# Fitting an antibody Fv to a bacterial PH domain-containing protein

The starting design is an antibody Fv, a paired heavy and light variable domain, with no convincingly modelled way of sitting on its target, a bacterial PH domain-containing protein. Every structure and binding outcome here comes from computation rather than experiment.

Target: MHITKVRARDVRRDKHADRVSGVLLLETESGQISLNVTAPAKEASDDALWLDALRQLRRLPEFRRDVTRITLAASALDGMCAEA

Starting design: VH: EVQLQQSGPELVQPGASVKISCKTSGYDFTSHTMHWVKQSHGKSLEWIGGIRPGRGDASYKQSFKDKATLTVDKSSSTAYMELNSLTSEDSAVYYCATLRVDYWGQGTLVTVSA VL: DILLTQSPAILSVSPGERVSFSCRASQSLSIIMHWFQQRINGSPRLLIEYLTSRASGIPSRFSGSGSGTDFTLTINSVESEDIADYYCQQRLLRFSTFGSGTKLEIK

Structure prediction before any mutation:
Amino acid sequence: MHITKVRARDVRRDKHADRVSGVLLLETESGQISLNVTAPAKEASDDALWLDALRQLRRLPEFRRDVTRITLAASALDGMCAEA
Amino acid sequence: EVQLQQSGPELVQPGASVKISCKTSGYDFTSHTMHWVKQSHGKSLEWIGGIRPGRGDASYKQSFKDKATLTVDKSSSTAYMELNSLTSEDSAVYYCATLRVDYWGQGTLVTVSA
Amino acid sequence: DILLTQSPAILSVSPGERVSFSCRASQSLSIIMHWFQQRINGSPRLLIEYLTSRASGIPSRFSGSGSGTDFTLTINSVESEDIADYYCQQRLLRFSTFGSGTKLEIK
Repeated sequence: MHITKVRARDVRRDKHADRVSGVLLLETESGQISLNVTAPAKEASDDALWLDALRQLRRLPEFRRDVTRITLAASALDGMCAEA
Repeated sequence: EVQLQQSGPELVQPGASVKISCKTSGYDFTSHTMHWVKQSHGKSLEWIGGIRPGRGDASYKQSFKDKATLTVDKSSSTAYMELNSLTSEDSAVYYCATLRVDYWGQGTLVTVSA
Repeated sequence: DILLTQSPAILSVSPGERVSFSCRASQSLSIIMHWFQQRINGSPRLLIEYLTSRASGIPSRFSGSGSGTDFTLTINSVESEDIADYYCQQRLLRFSTFGSGTKLEIK
């Protein structure tokens, strides 16, 4: 899987639960993947939501044994915080 | 060919400020975060912070939040780092870099005189 | 904050030997570990990104491995041009950390 761009949509902060959630759209060579992500609310929420996406991807049968089969284009993450 | 050309060496007095420039060419300035890295003589690399040129927002290592200020000028494709309230502990080589595509400036030596 | 501790601080080897550099993270990491080389008087240079992927132009004698908190850079046959300092790095979207560094010397 080669990810060319990651975008975040519907990012919400739940102050009562001290969490952030959203949807990451992963553009790949073979199409777009949509992931529902959540993480503890903190200063670097973008980094936390991205780490949650990686955690979900590595649990898939294709990547469970070799996470290095996930690759990223150099600028893939630069657009994640810039809401379209 | 990508180039990150940093401003020249600085010799400054304690308590002064310095502003280091990093002029870029050969790539889309707004597509990559600009990072700044400190290296004291004989010591390891230390990440200072990064700025996204398209958004103009910066993130800092906690220890540098009150020391460094990162800015950009999109019209000249130039990134800046200002260091304030200089002490001898700030004497180092400072690099600008786009770490995801591995472009590094040549380094800027800052020497804070005793 | 993520702390990266490299050990040993200095490796001293003969040409042609196999050498391994250790980096330990204070938190479990995934593929976000990278390795840099810095020769004397030079800017750092990317060797390995995303745990195992060699950067463009990097010789095949360099390889990366690891998981969890333990990461390794290996040179399977050291050459004299490999004399340098070696740093591990983690990179997130906004934040980054470099390891403490390991110096490679030739006996």

Numbering runs sequentially along each chain, without an antibody numbering scheme. Each candidate is built on the incumbent, the best design so far, and compared with it.

## Heavy CDR-H1 and CDR-H2

The first candidate swaps S to R at heavy position 31 and G to A at heavy position 54, and it ranks lower. Neither it nor the start settles into a reliable pose, so contacts cannot explain the difference. The start remains the incumbent.

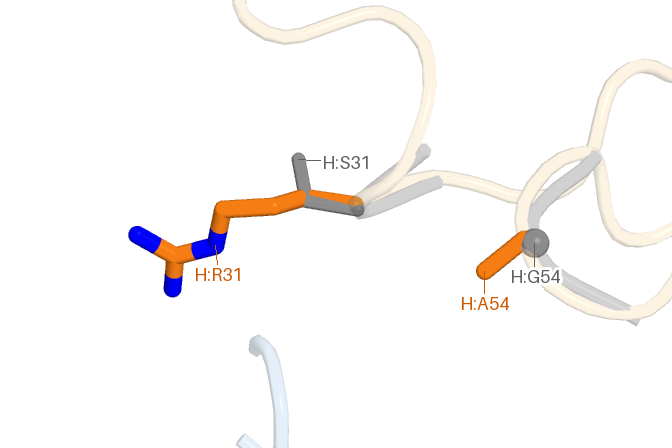
Heavy S31R and G54A, with old side chains gray and new ones orange; target residues would be blue, but none is near enough to draw. Only one of the repeated predictions is pictured each time, with dashes for its possible hydrogen bonds; the text goes by what most predictions agree on, which may be fewer bonds.

Pairing T to I at heavy position 33 with the same G to A at heavy position 54 is predicted to strengthen binding. A pose now emerges, with heavy I33 against the target's C81, a suitable partner for a nonpolar side chain. Heavy A54 makes no consistent contact. That points toward the isoleucine, although it is never tried alone. Both swaps are kept.

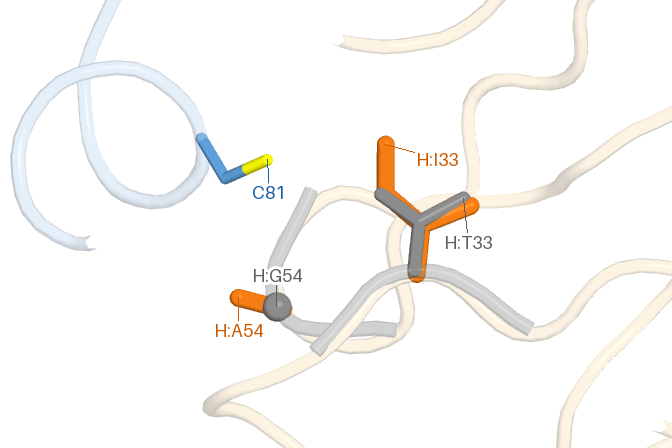
Heavy T33I and G54A beside target C81.

## The CDR1 loops of both chains

With S to R at light position 28 and I to W at light position 32, computed binding goes down sharply. In the incumbent, these CDR-L1 residues face a target helix: light S28 hydrogen-bonds to R58 and light I32 grazes L54. The candidate has no dependable pose. Arginine might repel target R58, or tryptophan might crowd the helix, and both are dropped.

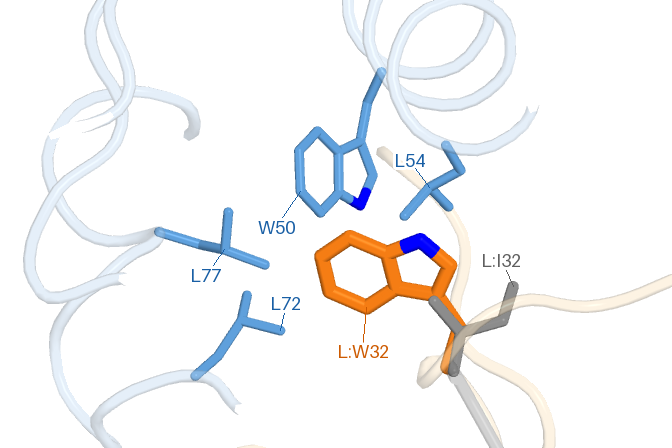
Light I32W overlaid near target W50, L54, L72 and L77.

The next candidate, H to K at heavy position 32 with I to F at light position 31, is predicted to bind more tightly. The histidine had no steady partner, whereas the lysine forms a salt bridge with target D78. Light position 31 moves from target V67 and I70 to L54, R58 and I70, its ring spanning helix and strand.

Elsewhere, heavy R52 gains a salt bridge with target D46, heavy S31 and A54 settle on target D78 and A82 respectively, and light R94 loses its packing on target D47. Charge pairing and nonpolar burial may both contribute, and this becomes the incumbent.

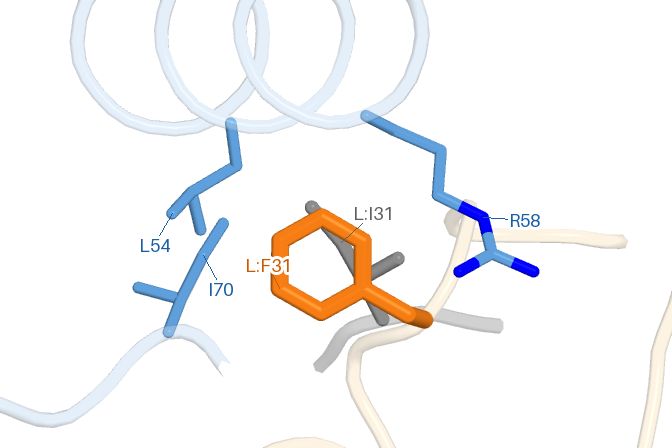
Light I31F overlaid among target L54, R58 and I70.

## Light CDR-L2 and CDR-L3

Changing T to D at light position 52 is predicted to be very harmful. The threonine both hydrogen-bonds to and rests against target R69, and with aspartate the pose becomes unreliable. An acid looks attractive beside arginine, but threonine's particular shape and hydroxyl seem to matter more. It stays.

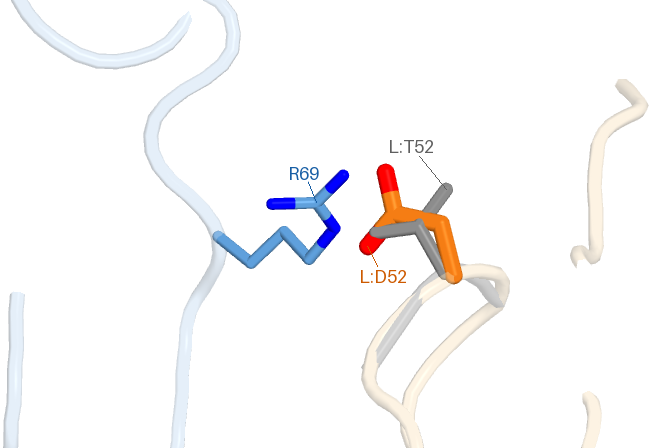
Light T52D overlaid beside target R69.

Swapping F to L at light position 95 is predicted to be harmless, though no improvement. Contact with target A44 disappears while the backbone hydrogen bond to target D47 survives, suggesting that the ring is dispensable. The incumbent stands.

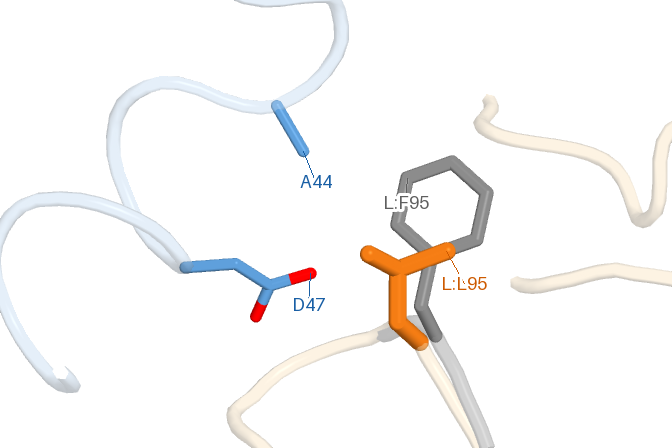
Light F95L with target A44 and D47.

A candidate carrying S to W at light position 53 and L to Y at light position 93 ranks far lower. Light S53 had hydrogen-bonded to the backbone of target I70. Light L93 had nestled among target D46, W50, L77 and M80, with a backbone hydrogen bond to D47. No credible pose remains. Either aromatic could be too large for its site, and neither is retained.

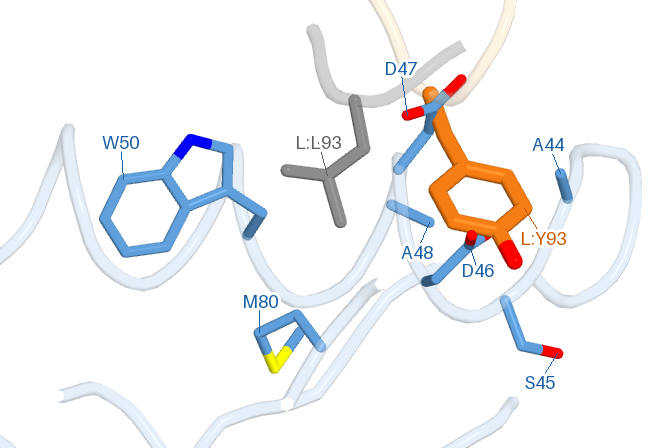
Light L93Y overlaid near target A44, S45, D46, D47, A48, W50 and M80.

## Around target L54 and the C-terminal tail

Computed binding stays about level after I to G at light position 32. Glycine gives up the isoleucine's contact with target L54. Heavy R52 trades its D46 salt bridge for a hydrogen bond to the target's M80 backbone, and light Y50 reaches target T71, while heavy R100 and light L29 lose contacts. Either the isoleucine contributes little or these shifts compensate. The incumbent is unchanged.

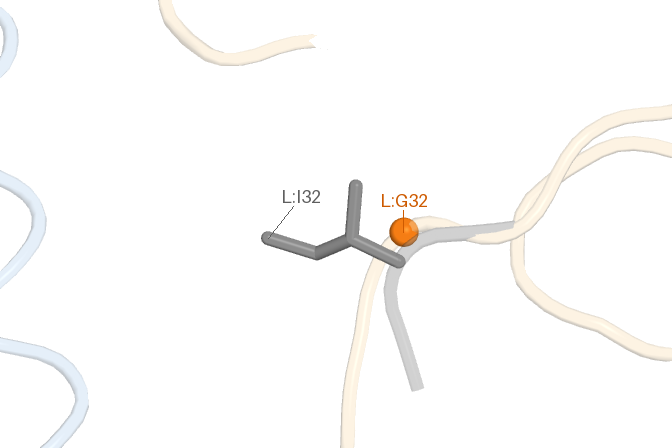
Light I32G in overlay, with no target residue close enough to draw.

Together, R to Y at heavy position 55 and S to R at light position 53 are predicted to weaken binding. Where heavy R55 only leaned on target A84, the tyrosine lies along A82, E83 and A84 and hydrogen-bonds to their backbone. The hydrogen bond from light position 53 moves along the target backbone from I70 to L72.

CDR-L3 gains some packing, but heavy S31 leaves target D78 and heavy R100 loses its bond to the target's A73 backbone. The contacts do not clearly explain the decline, and the pair is discarded despite its broader hold on the tail.

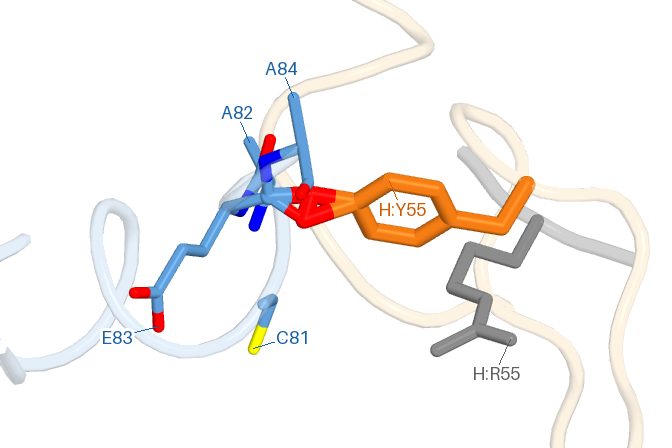
Heavy R55Y along target C81, A82, E83 and A84.

## Light CDR-L1 and CDR-L3

Combining I to Y at light position 32 with F to I at light position 95 is predicted to bind much more weakly. The old residues touched target L54 and target A44 and D47, respectively; now the pose is uncertain. This echoes the tryptophan candidate and suggests little room for a ring at light position 32, although a branched isoleucine could also disturb CDR-L3. Both swaps are set aside.

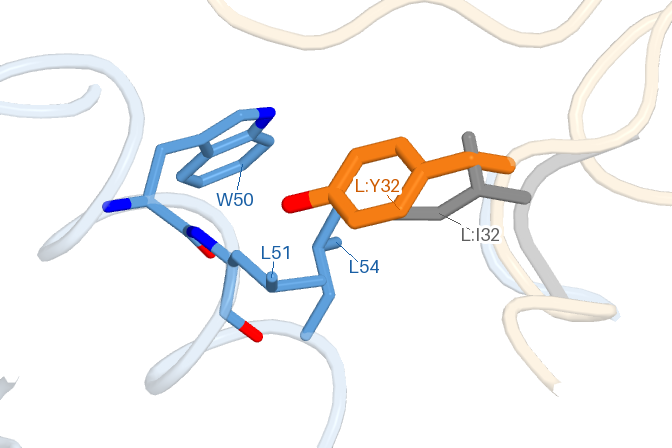
Light I32Y overlaid near target W50, L51 and L54.

The pairing of S to F at light position 30 and L to N at light position 93 ranks lower. The serine only skimmed target L54, R55 and R58, and phenylalanine rests on R58. Asparagine, however, abandons the leucine's largely nonpolar niche and merely brushes target E43 and S45.

The pose shifts: heavy I33 moves from target C81 to S45 and D46, heavy H35 hydrogen-bonds to that D46, and heavy K32 loses its salt bridge. Removing a hydrophobic anchor is the likelier cause, and the incumbent holds.

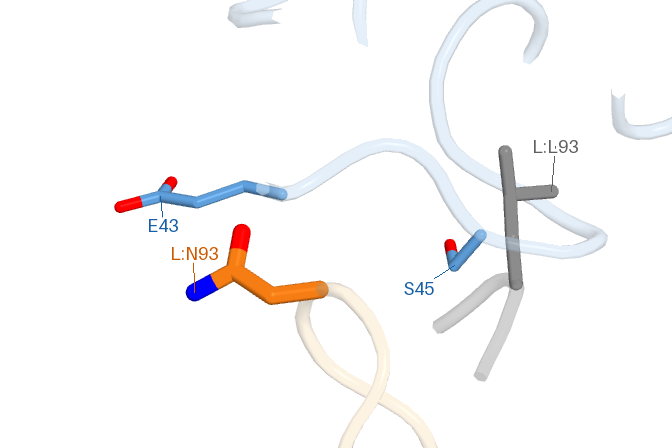
Light L93N overlaid near target E43 and S45.

With S to Y at light position 30 and R to F at light position 94, computed binding goes up. Tyrosine lies across target L51, L54, R55 and R58, where leucines and the long stems of arginines suit a ring. Light F94 gives up the arginine's salt bridge to target D46, but keeps the backbone hydrogen bond to D47 and now packs against it.

Light L92 also reaches target W50, light L93 reaches C81, and heavy R52 bonds to the M80 backbone. Better packing plausibly outweighs the lost charge pair, and both swaps enter the incumbent.

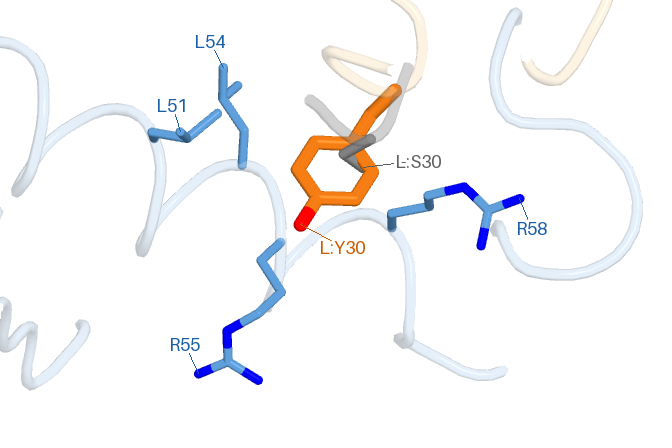
Light S30Y against target L51, L54, R55 and R58.

An I to L swap at light position 32 leaves predicted binding essentially unchanged. Leucine meets target L54 as isoleucine does, though light L92 slips off target W50. As with glycine, the position seems tolerant of modest side chains. Isoleucine remains.

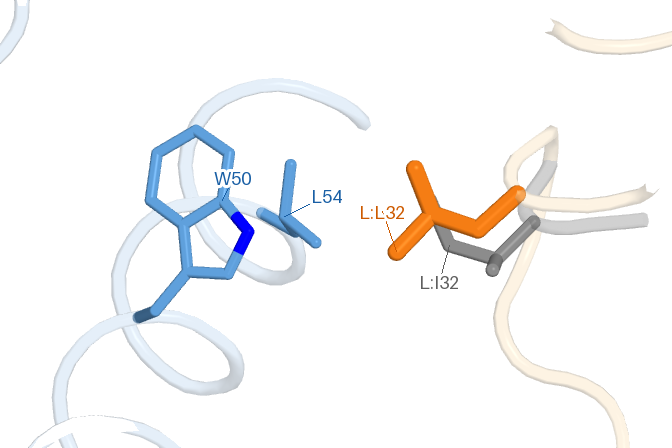
Light I32L beside target W50 and L54.

## The heavy loops and their surroundings

Introducing T to W at heavy position 30 and S to M at heavy position 31 is predicted to be neutral. Tryptophan, like threonine, only grazes target C81 and A82, while methionine extends the serine's D78 contact to A82. Extra bulk apparently buys little at this rim, and neither swap is adopted.

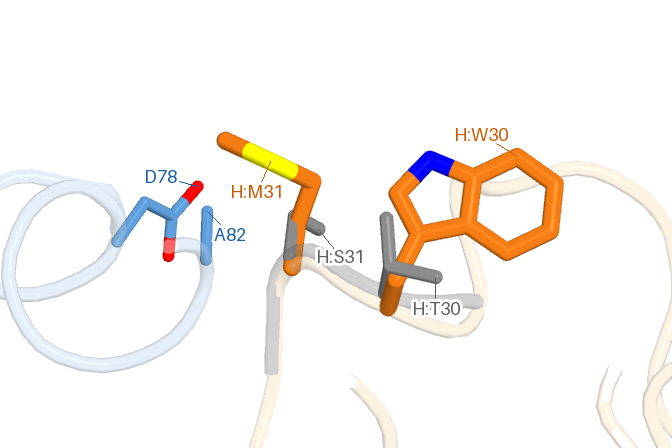
Heavy T30W and S31M near target D78 and A82.

Swapping R to T at heavy position 100, in CDR-H3, is predicted to be helpful. Arginine pressed on target L77, whereas threonine hardly reaches target A74. Heavy K32 now packs against target D78, and light T52 loses contact with target T68. Removing a long, charged side chain from beside a leucine may ease crowding or the cost of burying charge. This is the new incumbent.

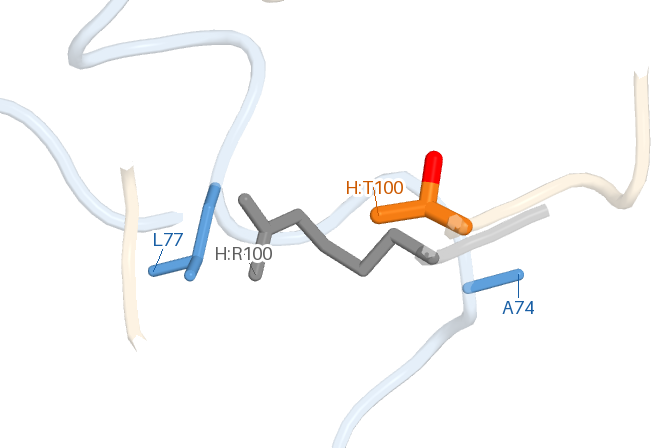
Heavy R100T near target A74 and L77.

The combination of R to L at heavy position 52 and L to N at light position 29 ranks far lower. Heavy R52 had salt-bridged to target D46, hydrogen-bonded to the M80 backbone and rested on C81, while light L29 scarcely touched target L51. The pose is no longer trustworthy. Leucine cannot supply the arginine's polar bonds, making it the stronger suspect, though the swaps are not separated. Both are dropped.

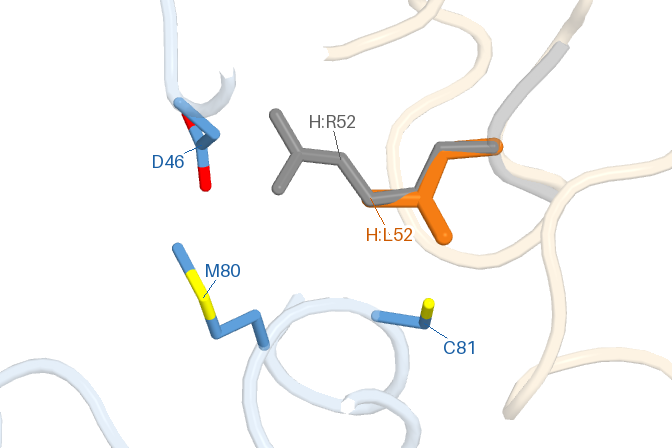
Heavy R52L overlaid near target D46, M80 and C81.

## What the target wants

The best design carries heavy K32, I33, A54 and T100 with light Y30, F31 and F94. It ranks far higher than the start, and its interface is modelled with moderate confidence.

Final design: VH: EVQLQQSGPELVQPGASVKISCKTSGYDFTSKIMHWVKQSHGKSLEWIGGIRPARGDASYKQSFKDKATLTVDKSSSTAYMELNSLTSEDSAVYYCATLTVDYWGQGTLVTVSA VL: DILLTQSPAILSVSPGERVSFSCRASQSLYFIMHWFQQRINGSPRLLIEYLTSRASGIPSRFSGSGSGTDFTLTINSVESEDIADYYCQQRLLFFSTFGSGTKLEIK

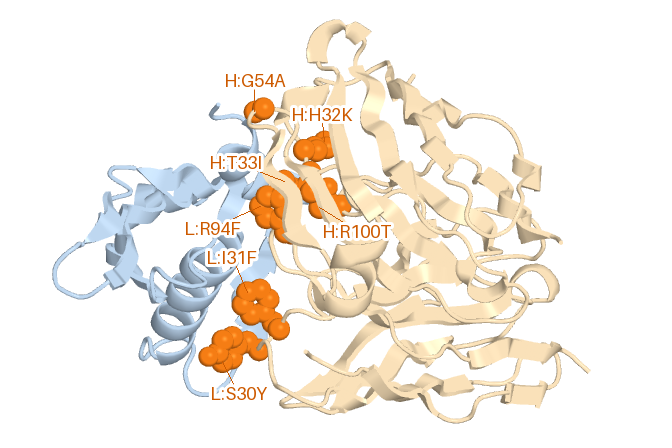
The whole final complex, with the target pale blue, the binder pale orange and side chains that differ from the start as orange spheres.

The predictions favor a light chain that covers the target's nonpolar surface. That means aromatics at light positions 30 and 31, against target L54, R55 and R58 and the neighboring V67, I70 and L72. It also means leucine at light position 93 against target L77, M80 and C81, with the backbone of light positions 93 to 95 hydrogen-bonding to target D47.

On the heavy chain they favor positive charge where it has an acidic partner, K32 with target D78 and R52 with target D46. Nonpolar heavy I33 and A54 suit target C81 and A82, and heavy position 100 prefers threonine to arginine.

The clearest thing to avoid is aspartate in place of light T52. On the weaker evidence of paired swaps, the predictions also disfavor rings at light position 32, bulky replacements for light S53, and giving up light L93 or heavy R52.